# Mutating a minibinder against a Streptomyces ParA protein

The starting design is a helical minibinder of 69 residues that lies across helix, strand and loop segments of its target, a ParA family protein from Streptomyces.

Target sequence: MGKSTAEVDVYGMLKGGVGKTRIAMLAALRLATMEGEDVHYIDGDRVSQTGSDWYKDYQRQARAEGLAEFPVKVTRYPLEDLDDVVEELRTKHDRIIIDVGGGDPVVFSAALKFAKRLVVPIGADPSEVRRLRSTWKAAQIAAADSEVGGFDAWVLLSRTDHSTSLPGEYREMLTSGRDKKTGAELPVYPVLATEMRKRVSYQRAYGTVPKQGQYYDVPDVLREIGVLRSRSKGAN

Starting design: MSEEEEKKRRALEELERILRFKIELRGPDPKKLKAHIKFNAAINEAKEEGGVTGEEASELIERVVDEYR

Predicted starting complex, target first:
């Protein structure tokens, strides 16, 4: 009988990823605070350090106001040997959540070496779709080097605003593999039914530890990717 | 049968073979099968090389999965 190892969930793109840190950190906090998981968050983004800054800003406020310590361990490691760090940490935690998007394909690949899940958040616009193609190709290459037999991957539509037709248009294009407006072919993507909607409350969550009921779309994302059990009536 | 139709038929047959293998390893849940990065790659190869549409791939998946109910 051996000890179980952490599940490794990666959020982001090869480069960029509007809203990637938001979903990654809110997922970590939701699991730590509501499920009691021992979560280690790794900020793997050399260009942006928003996850690290979220932690640092919280800790500063917590010291000033006497608040509880941040409920998730946070490490910044946007380096090419990230896989060695993950290999070590996965024996010490329940879950590792990795935030990527700095544009380094070696770091991206290293993040995926032990991954069970990849969630790729994108906005509904052409530049996001172009970067998605690069990310998906890099993910397929990384899967060949997986130490855990590959991973499941999803596109997560983020910052969606259903006052326009754009979210539905992009969902149709990505799931069908065809742009109806131009006739262009593109890959078929597995798109989550759940979206991270455009919400002021997500902006206000930065640097905080949200309370129950303030995670909005996040529990549904986590259920759909198999991190949380499927919702029964009355559960949240 | 046109060359294009035969190419598609062969691509669908190959995709079905891979699908049945993946069902043996991962179970017959179509959402989970579609999410697996390596199976997603197989779908996209059938599309790019065989002219299989996303709808045709989805229809194949649902039909084969129904056999395991």
């Amino acid at each position: 009988m051996g000890k179980s190892t952490a599940e490794v969930d990666v959020y982001g793109m090869l480069k960029g990823g509007v809203g990637k840190t938001r979903i990654a950190m809110l997922a970590a906090l939701r699991l730590a605070t509501m499920e009691g998981e021992d979560v280690h968050y790794i900020d793997g983004d050399r260009v942006s350090q928003t996850g690290s800054d979220w932690y640092k800003d919280y800790q500063r406020q917590a010291r000033a106001e006497g608040l509880a310590e941040f409920p998730v361990k946070v490490t910044r490691y946007p380096l090419e040997d990230l896989d060695d760090v993950v290999e070590e940490l996965r024996t010490k935690h329940d879950r590792i959540i990795i935030d990527v998007g700095g544009g380094d394909p070696v770091v991206f690949s290293a993040a995926l070496k032990f991954a069970k899940r990849l969630v790729v958040p994108i906005g509904a616009d052409p530049s996001e779709v172009r970067r998605l193609r690069s990310t998906w190709k890099a993910a397929q290459i990384a899967a060949a080097d997986s130490e855990v037999g590959g991973f499941d991957a999803w596109v997560l539509l983020s910052r969606t605003d259903h006052s326009t037709s754009l979210p539905g248009e992009y969902r149709e294009m990505l799931t069908s593999g065809r742009d109806k407006k131009t006739g262009a072919e593109l890959p078929v993507y597995p798109v989550l039914a759940t979206e991270m909607r455009k919400r002021v409350s997500y902006q206000r969550a930065y640097g905080t530890v949200p309370k129950q009921g303030q995670y909005y779309d996040v529990p549904d994302v986590l259920r759909e990717i198999g991190v949380l059990r499927s919702r029964s009536k009355g559960a949240n | 049968m046109s060359e294009e139709e035969e190419k598609k038929r062969r691509a669908l047959e190959e995709l079905e073979r891979i699908l049945r293998f993946k069902i043996e390893l991962r179970g017959p849940d179509p959402k989970k099968l579609k999410a697996h990065i390596k199976f997603n790659a197989a779908i996209n190869e059938a599309k790019e090389e065989g002219g299989v549409t996303g709808e045709e791939a989805s229809e194949l998946i649902e039909r084969v999965v129904d056999e395991y109910r």

Binder Ala35 and Ile37 form backbone hydrogen bonds with target Ala153 and Phe151, while Arg26 and Lys32 make salt bridges to target Asp152. Along the binder's third helix, Asn40 and Asn44 hydrogen-bond to the backbone of target Val188, and Lys47 pairs with target Glu185.

Every structure and binding outcome here is computed, not measured. Each candidate is built from, and compared with, the best design so far, called the parent.

## Isoleucine 23 to valine, isoleucine 37 to proline, valine 52 to isoleucine

Problem: What do these scattered mutations do together?

Solution: The candidate is predicted to bind far worse, with no reliable placement. Ile37 sat against target Trp136, Ala139, Gln140 and Phe151, while the other two lacked steady contacts. Proline, which cannot donate a backbone hydrogen bond, is the likeliest cause, though it is not tested alone.

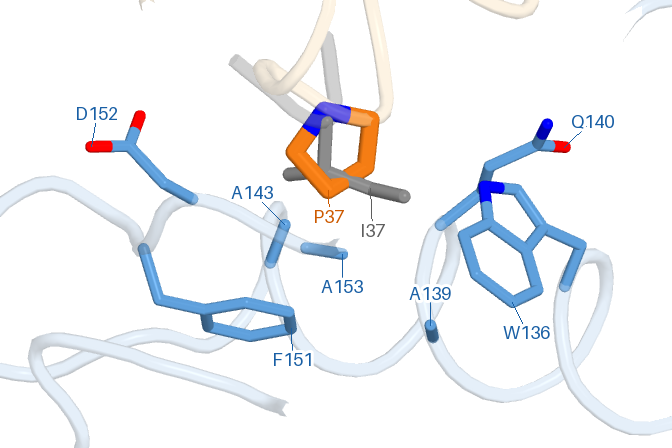
Isoleucine 37 to proline near target Trp136 and Phe151, with the old side chain gray, the new orange and target residues blue. The close-ups each come from a single predicted structure, whose polar contacts are dashed; the description keeps to bonds found in a majority of the models.

## Lysine 38 to phenylalanine

Problem: How does an aromatic ring fare early in the third helix?

Solution: This candidate outperforms in silico and becomes the parent. Phe38 keeps lysine's contact with target Ala143 and adds Gly150. Binder Ile37 trades target Ala139 for Ala143, and Ala41 leaves target Gln140. An uncharged residue may suit this small nonpolar patch.

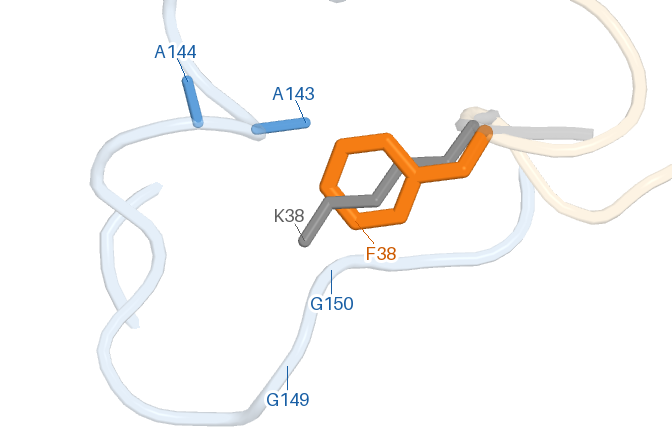
Lysine 38 to phenylalanine beside target Ala143 and Gly150.

## Histidine 36 to isoleucine

Problem: What happens with isoleucine in the loop before that helix?

Solution: The modelled interaction gets much weaker, and the binder's position becomes uncertain. His36 only grazed target Gly149, Phe151 and Asp152, so contacts explain little. Isoleucine branches close to the backbone and may strain the loop.

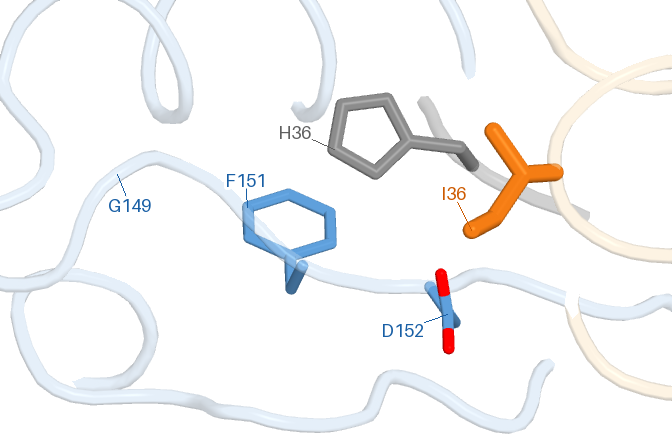
Histidine 36 to isoleucine, overlaid near target Phe151 and Asp152.

## Lysine 34 to arginine, alanine 35 to serine, histidine 36 to isoleucine

Problem: What if two second-helix mutations accompany that isoleucine?

Solution: The candidate is far inferior by the score and has no dependable pose. Lys34 brushed target Pro190, and Ala35 rested on target Asp152 and Trp154. Isoleucine 36 could account for the whole loss, so its companions cannot be judged.

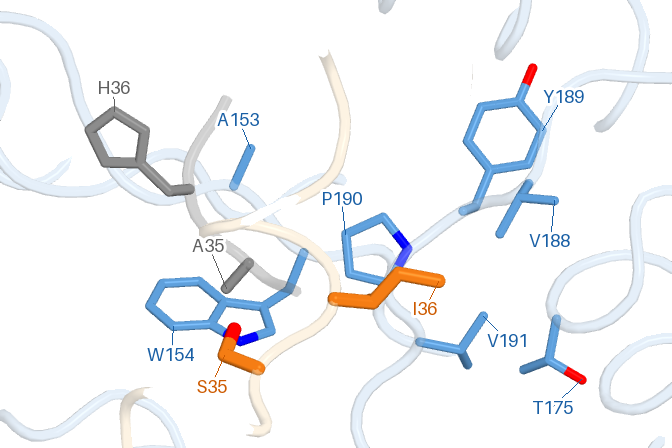
Alanine 35 to serine and histidine 36 to isoleucine, overlaid near target Ala153 and Trp154.

## Lysine 34 to methionine

Problem: Does the charge at position 34 matter?

Solution: Predicted binding is about the same, and the parent stays. Methionine skims target Pro190, as lysine did, and also Val188. Binder Ile37 and Asn44 lose some packing, but the charge seems dispensable.

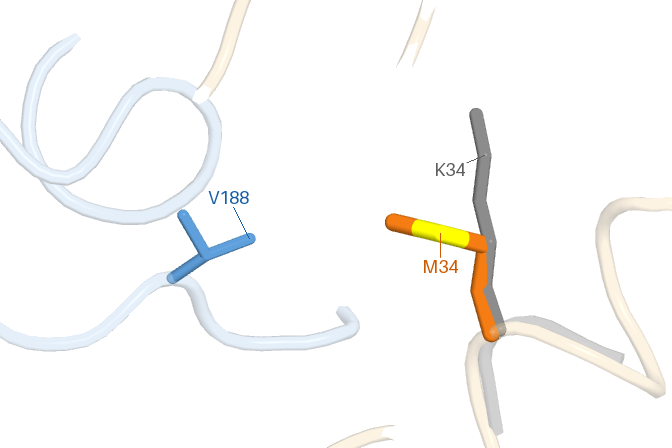
Lysine 34 to methionine near target Val188.

## Isoleucine 43 to lysine

Problem: How does a charge fare midway along the third helix?

Solution: This is expected to be a much weaker binder, and it cannot be placed confidently. Ile43 lay against target Val188, a hydrophobic contact that a charged side chain probably serves poorly.

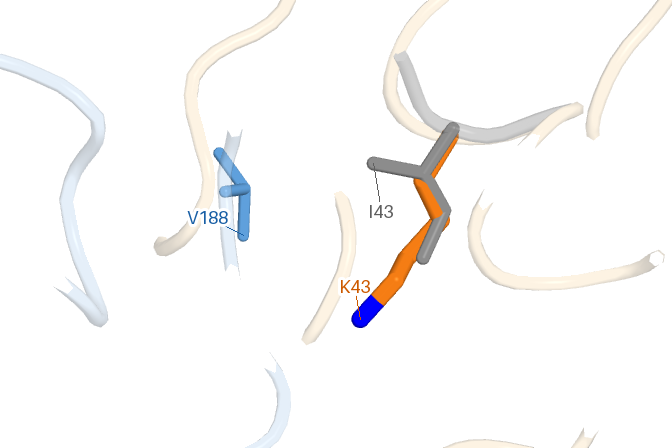
Isoleucine 43 to lysine with target Val188.

## Lysine 47 to tyrosine

Problem: What does trading a charge for a ring do farther along?

Solution: The candidate underperforms badly in silico, with no convincing pose. Lys47 paired with target Glu185, hydrogen-bonded to the Gly177 backbone and leaned on Val188. Tyrosine cannot form that salt bridge, which may explain the loss.

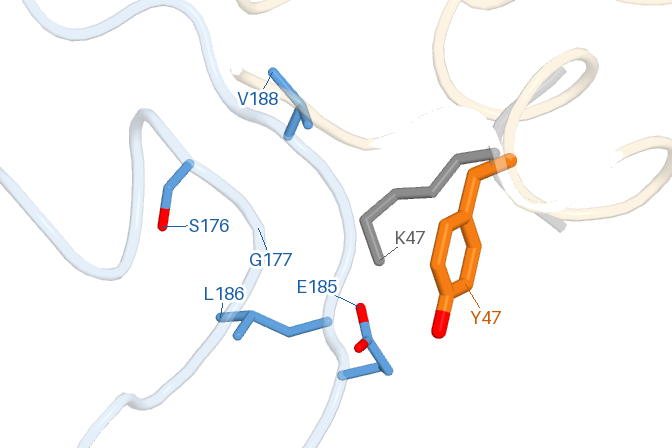
Lysine 47 to tyrosine, overlaid near target Gly177 and Glu185.

## Phenylalanine 38 to alanine

Problem: What happens when this ring shrinks to a methyl group?

Solution: The modelled interaction is essentially unchanged, and the parent keeps Phe38. Alanine gives up target Ala143 and Gly150, and binder Ile43 leaves target Val188. The earlier gain may therefore owe more to removing lysine than to adding a ring.

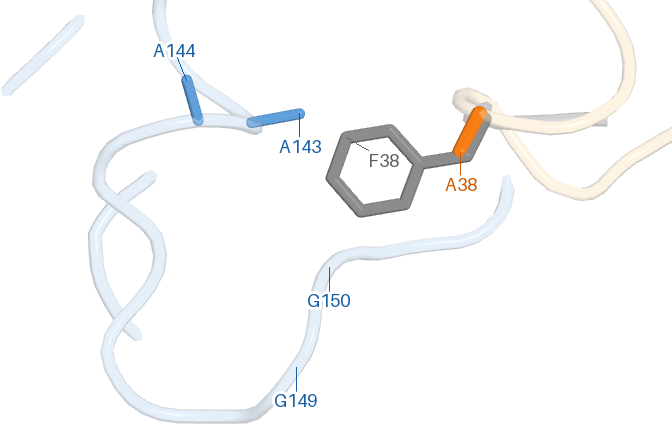
Phenylalanine 38 to alanine beside target Ala143 and Gly150.

## Asparagine 44 to methionine

Problem: Can a nonpolar chain replace this third-helix amide?

Solution: The candidate is predicted to bind far worse. Asn44 touched target Pro187 and Val188 and hydrogen-bonded to the latter's backbone. Methionine lies against target Trp136, Pro187 and Tyr189, but that packing apparently cannot make up for the bond.

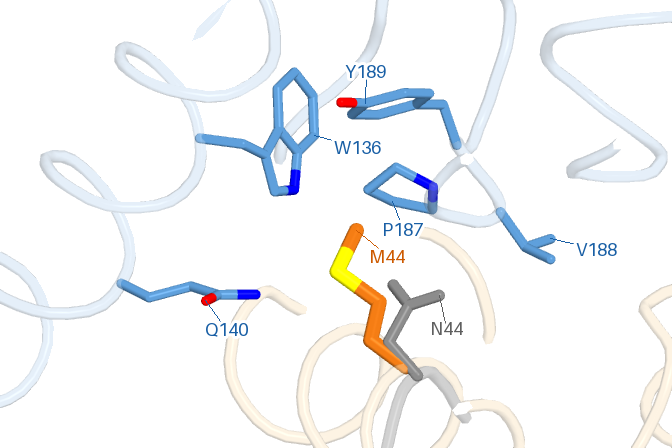
Asparagine 44 to methionine among target Trp136, Pro187 and Tyr189.

## Lysine 34 to tryptophan, asparagine 40 to tyrosine, asparagine 44 to phenylalanine

Problem: What comes of adding three aromatic residues at once?

Solution: By the score, the result is far inferior, and its placement is unresolved. Both amides that bonded to target Val188 are gone, including Asn40's link to target Trp136. Lost hydrogen bonds and added bulk are plausible causes, though no single mutation can be blamed.

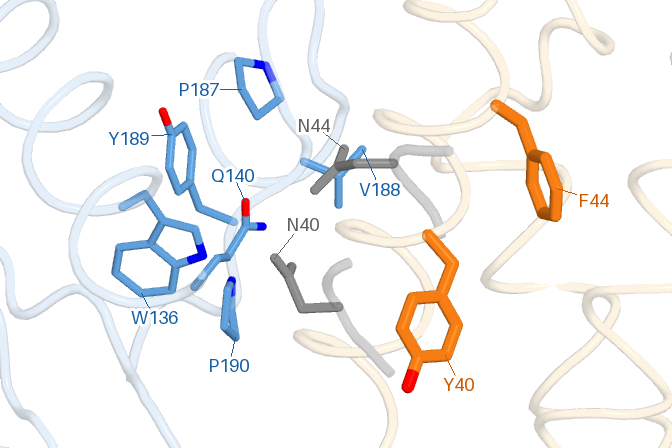
Asparagine 40 to tyrosine and asparagine 44 to phenylalanine, overlaid near target Trp136 and Val188.

## Asparagine 44 to lysine

Problem: How does a charged hydrogen-bond donor do here?

Solution: The modelled interaction gets far weaker. The binder adopts a different pose, with Lys44 pairing with target Glu80 instead of bonding to Val188. Lysine may be too long for the original site.

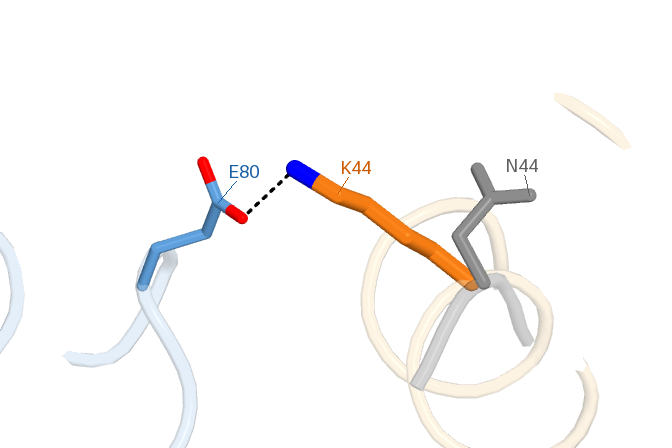
Asparagine 44 to lysine, overlaid near target Glu80.

## Leucine 25 to lysine

Problem: What does a new charge in the first helix do?

Solution: The candidate is predicted to bind better and becomes the parent. Neither leucine nor lysine touches the target steadily, so the contacts do not explain the gain.

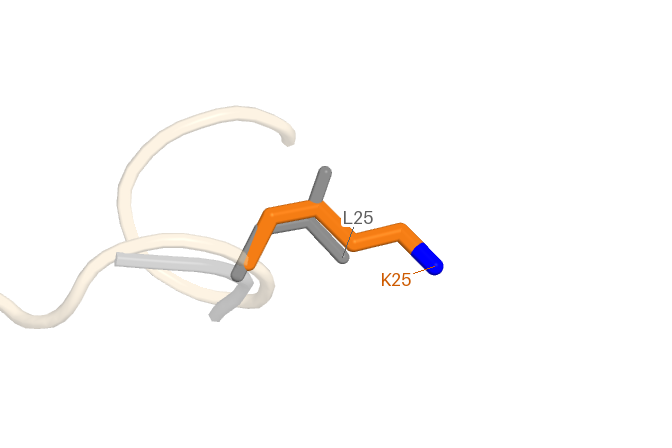
Leucine 25 to lysine, with no target residue close enough to draw.

## Lysine 22 to tyrosine, lysine 34 to arginine, alanine 35 to serine

Problem: How do the earlier second-helix mutations fare alongside a first-helix tyrosine?

Solution: This is expected to be a stronger binder, and all three mutations carry forward. Ser35 keeps alanine's contacts and adds a hydrogen bond to target Asp152, as does the binder's His36 backbone. Ala41 regains target Gln140, while Asn44 and Lys47 shed some packing. Tyr22 makes no steady contact and Arg34 only brushes target Pro190, so serine is the likeliest contributor, though it is not isolated.

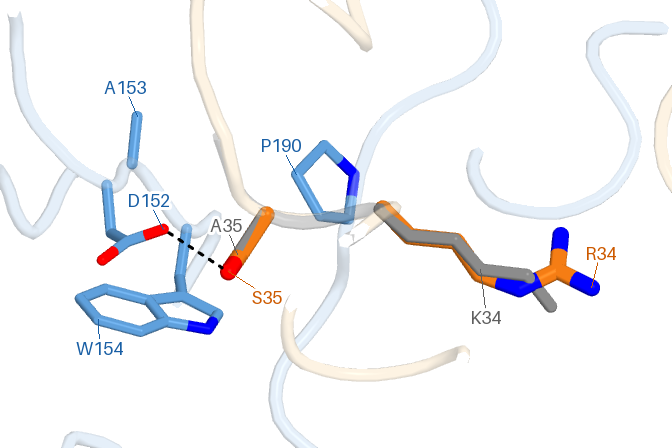
Alanine 35 to serine and lysine 34 to arginine near target Asp152 and Pro190.

## Asparagine 40 to histidine

Problem: Can a polar ring stand in for this amide?

Solution: The candidate underperforms in silico. Histidine keeps the bond to target Val188 and nestles against Trp136, Tyr189 and Pro190, while binder Glu48 gains a salt bridge to target Arg133. Losing the hydrogen bond to Trp136 may outweigh these additions.

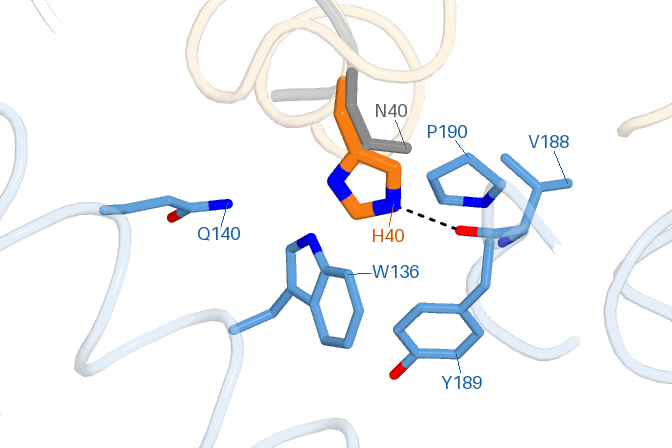
Asparagine 40 to histidine among target Trp136, Val188 and Tyr189.

## Asparagine 44 to arginine

Problem: What does arginine, with its several donors, do here?

Solution: Predicted binding is far worse, and no trustworthy pose emerges. As with methionine and lysine, a longer chain probably cannot reproduce asparagine's short reach to the backbone of target Val188.

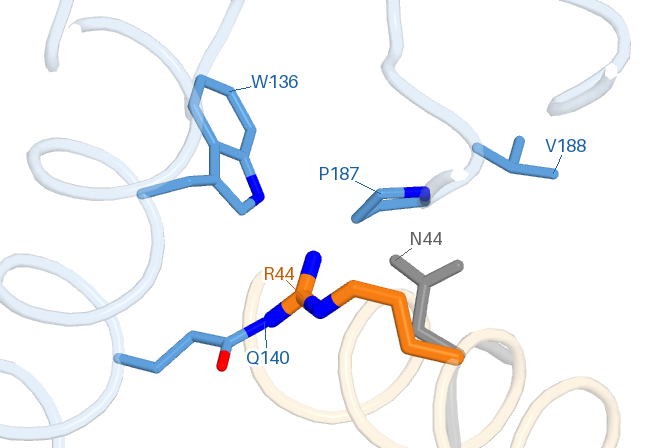
Asparagine 44 to arginine, overlaid near target Pro187 and Val188.

## Histidine 36 to tyrosine

Problem: How does the loop respond to a larger ring?

Solution: The candidate is about level by the score, so His36 stays. Tyrosine keeps the backbone bond to target Asp152 and adds a hydrogen bond to the Gly149 backbone. Unlike isoleucine, either ring may preserve the loop's shape.

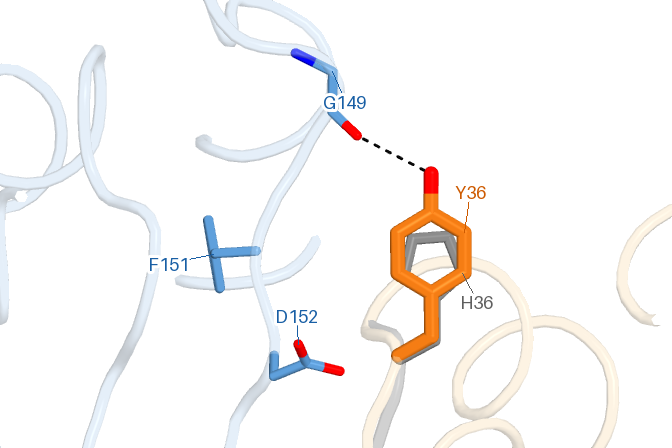
Histidine 36 to tyrosine beside target Gly149 and Asp152.

## Serine 35 to glutamate

Problem: What does an acidic side chain do in the second helix?

Solution: The modelled interaction gets weaker. Glutamate keeps the backbone bond to target Ala153 and hydrogen-bonds to Trp154, but binder positions 35 and 36 both lose hold of target Asp152. Repulsion between the two acids is a plausible reason.

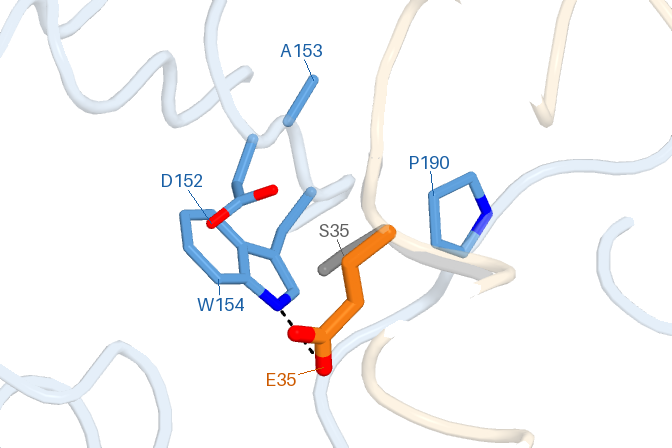
Serine 35 to glutamate near target Asp152 and Trp154.

## Serine 35 to arginine, phenylalanine 38 to threonine, isoleucine 43 to valine

Problem: What about a positive charge there, with two smaller third-helix residues?

Solution: This candidate is predicted to bind worse. Arg35 makes a salt bridge to target Asp152, but the hydrogen bonds from Ser35 and His36 disappear. Thr38 scarcely reaches target Ala143, while Val43 still meets target Val188. The three effects cannot be separated.

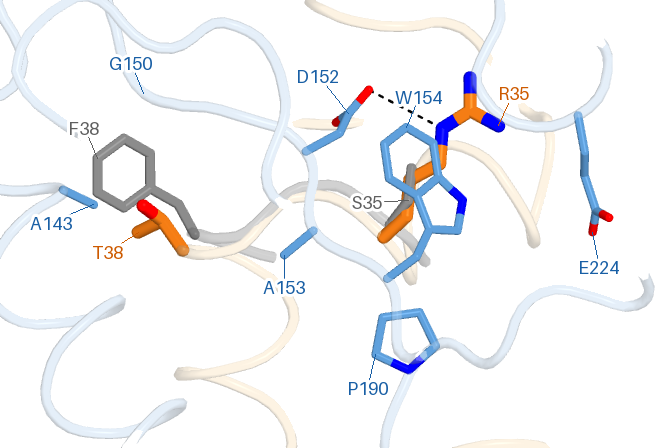
Serine 35 to arginine and phenylalanine 38 to threonine near target Asp152 and Ala143.

## The final design and what this target wants

The best design combines lysine 22 to tyrosine, leucine 25 to lysine, lysine 34 to arginine, alanine 35 to serine and lysine 38 to phenylalanine. It is predicted to bind far better than the start, with a confidently modelled interface.

Final sequence: MSEEEEKKRRALEELERILRFYIEKRGPDPKKLRSHIFFNAAINEAKEEGGVTGEEASELIERVVDEYR

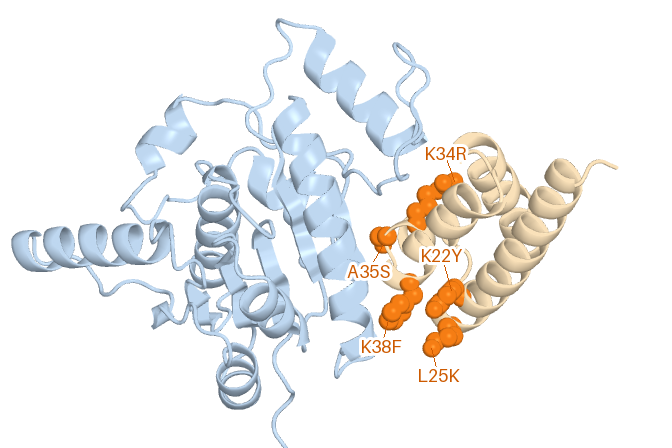
The final complex, with the target pale blue, the binder pale orange and mutated side chains as orange spheres.

Around target Asp152, the predictions favor a binder with Arg26 supplying a salt bridge, a small hydrogen-bonding residue at 35, and histidine or tyrosine at 36. Next comes Ile37, with its packing and backbone bond to target Phe151, and a nonpolar residue, large or small, at 38.

Around target Val188, they favor short amides at binder positions 40 and 44, a hydrophobic side chain at 43, and lysine at 47 to reach target Glu185.

They disfavor longer replacements for either asparagine, glutamate at 35, isoleucine at 36, lysine at 43, tyrosine at 47 and probably proline at 37. On this surface, keeping well-placed hydrogen bonds appears to matter more than adding contacts.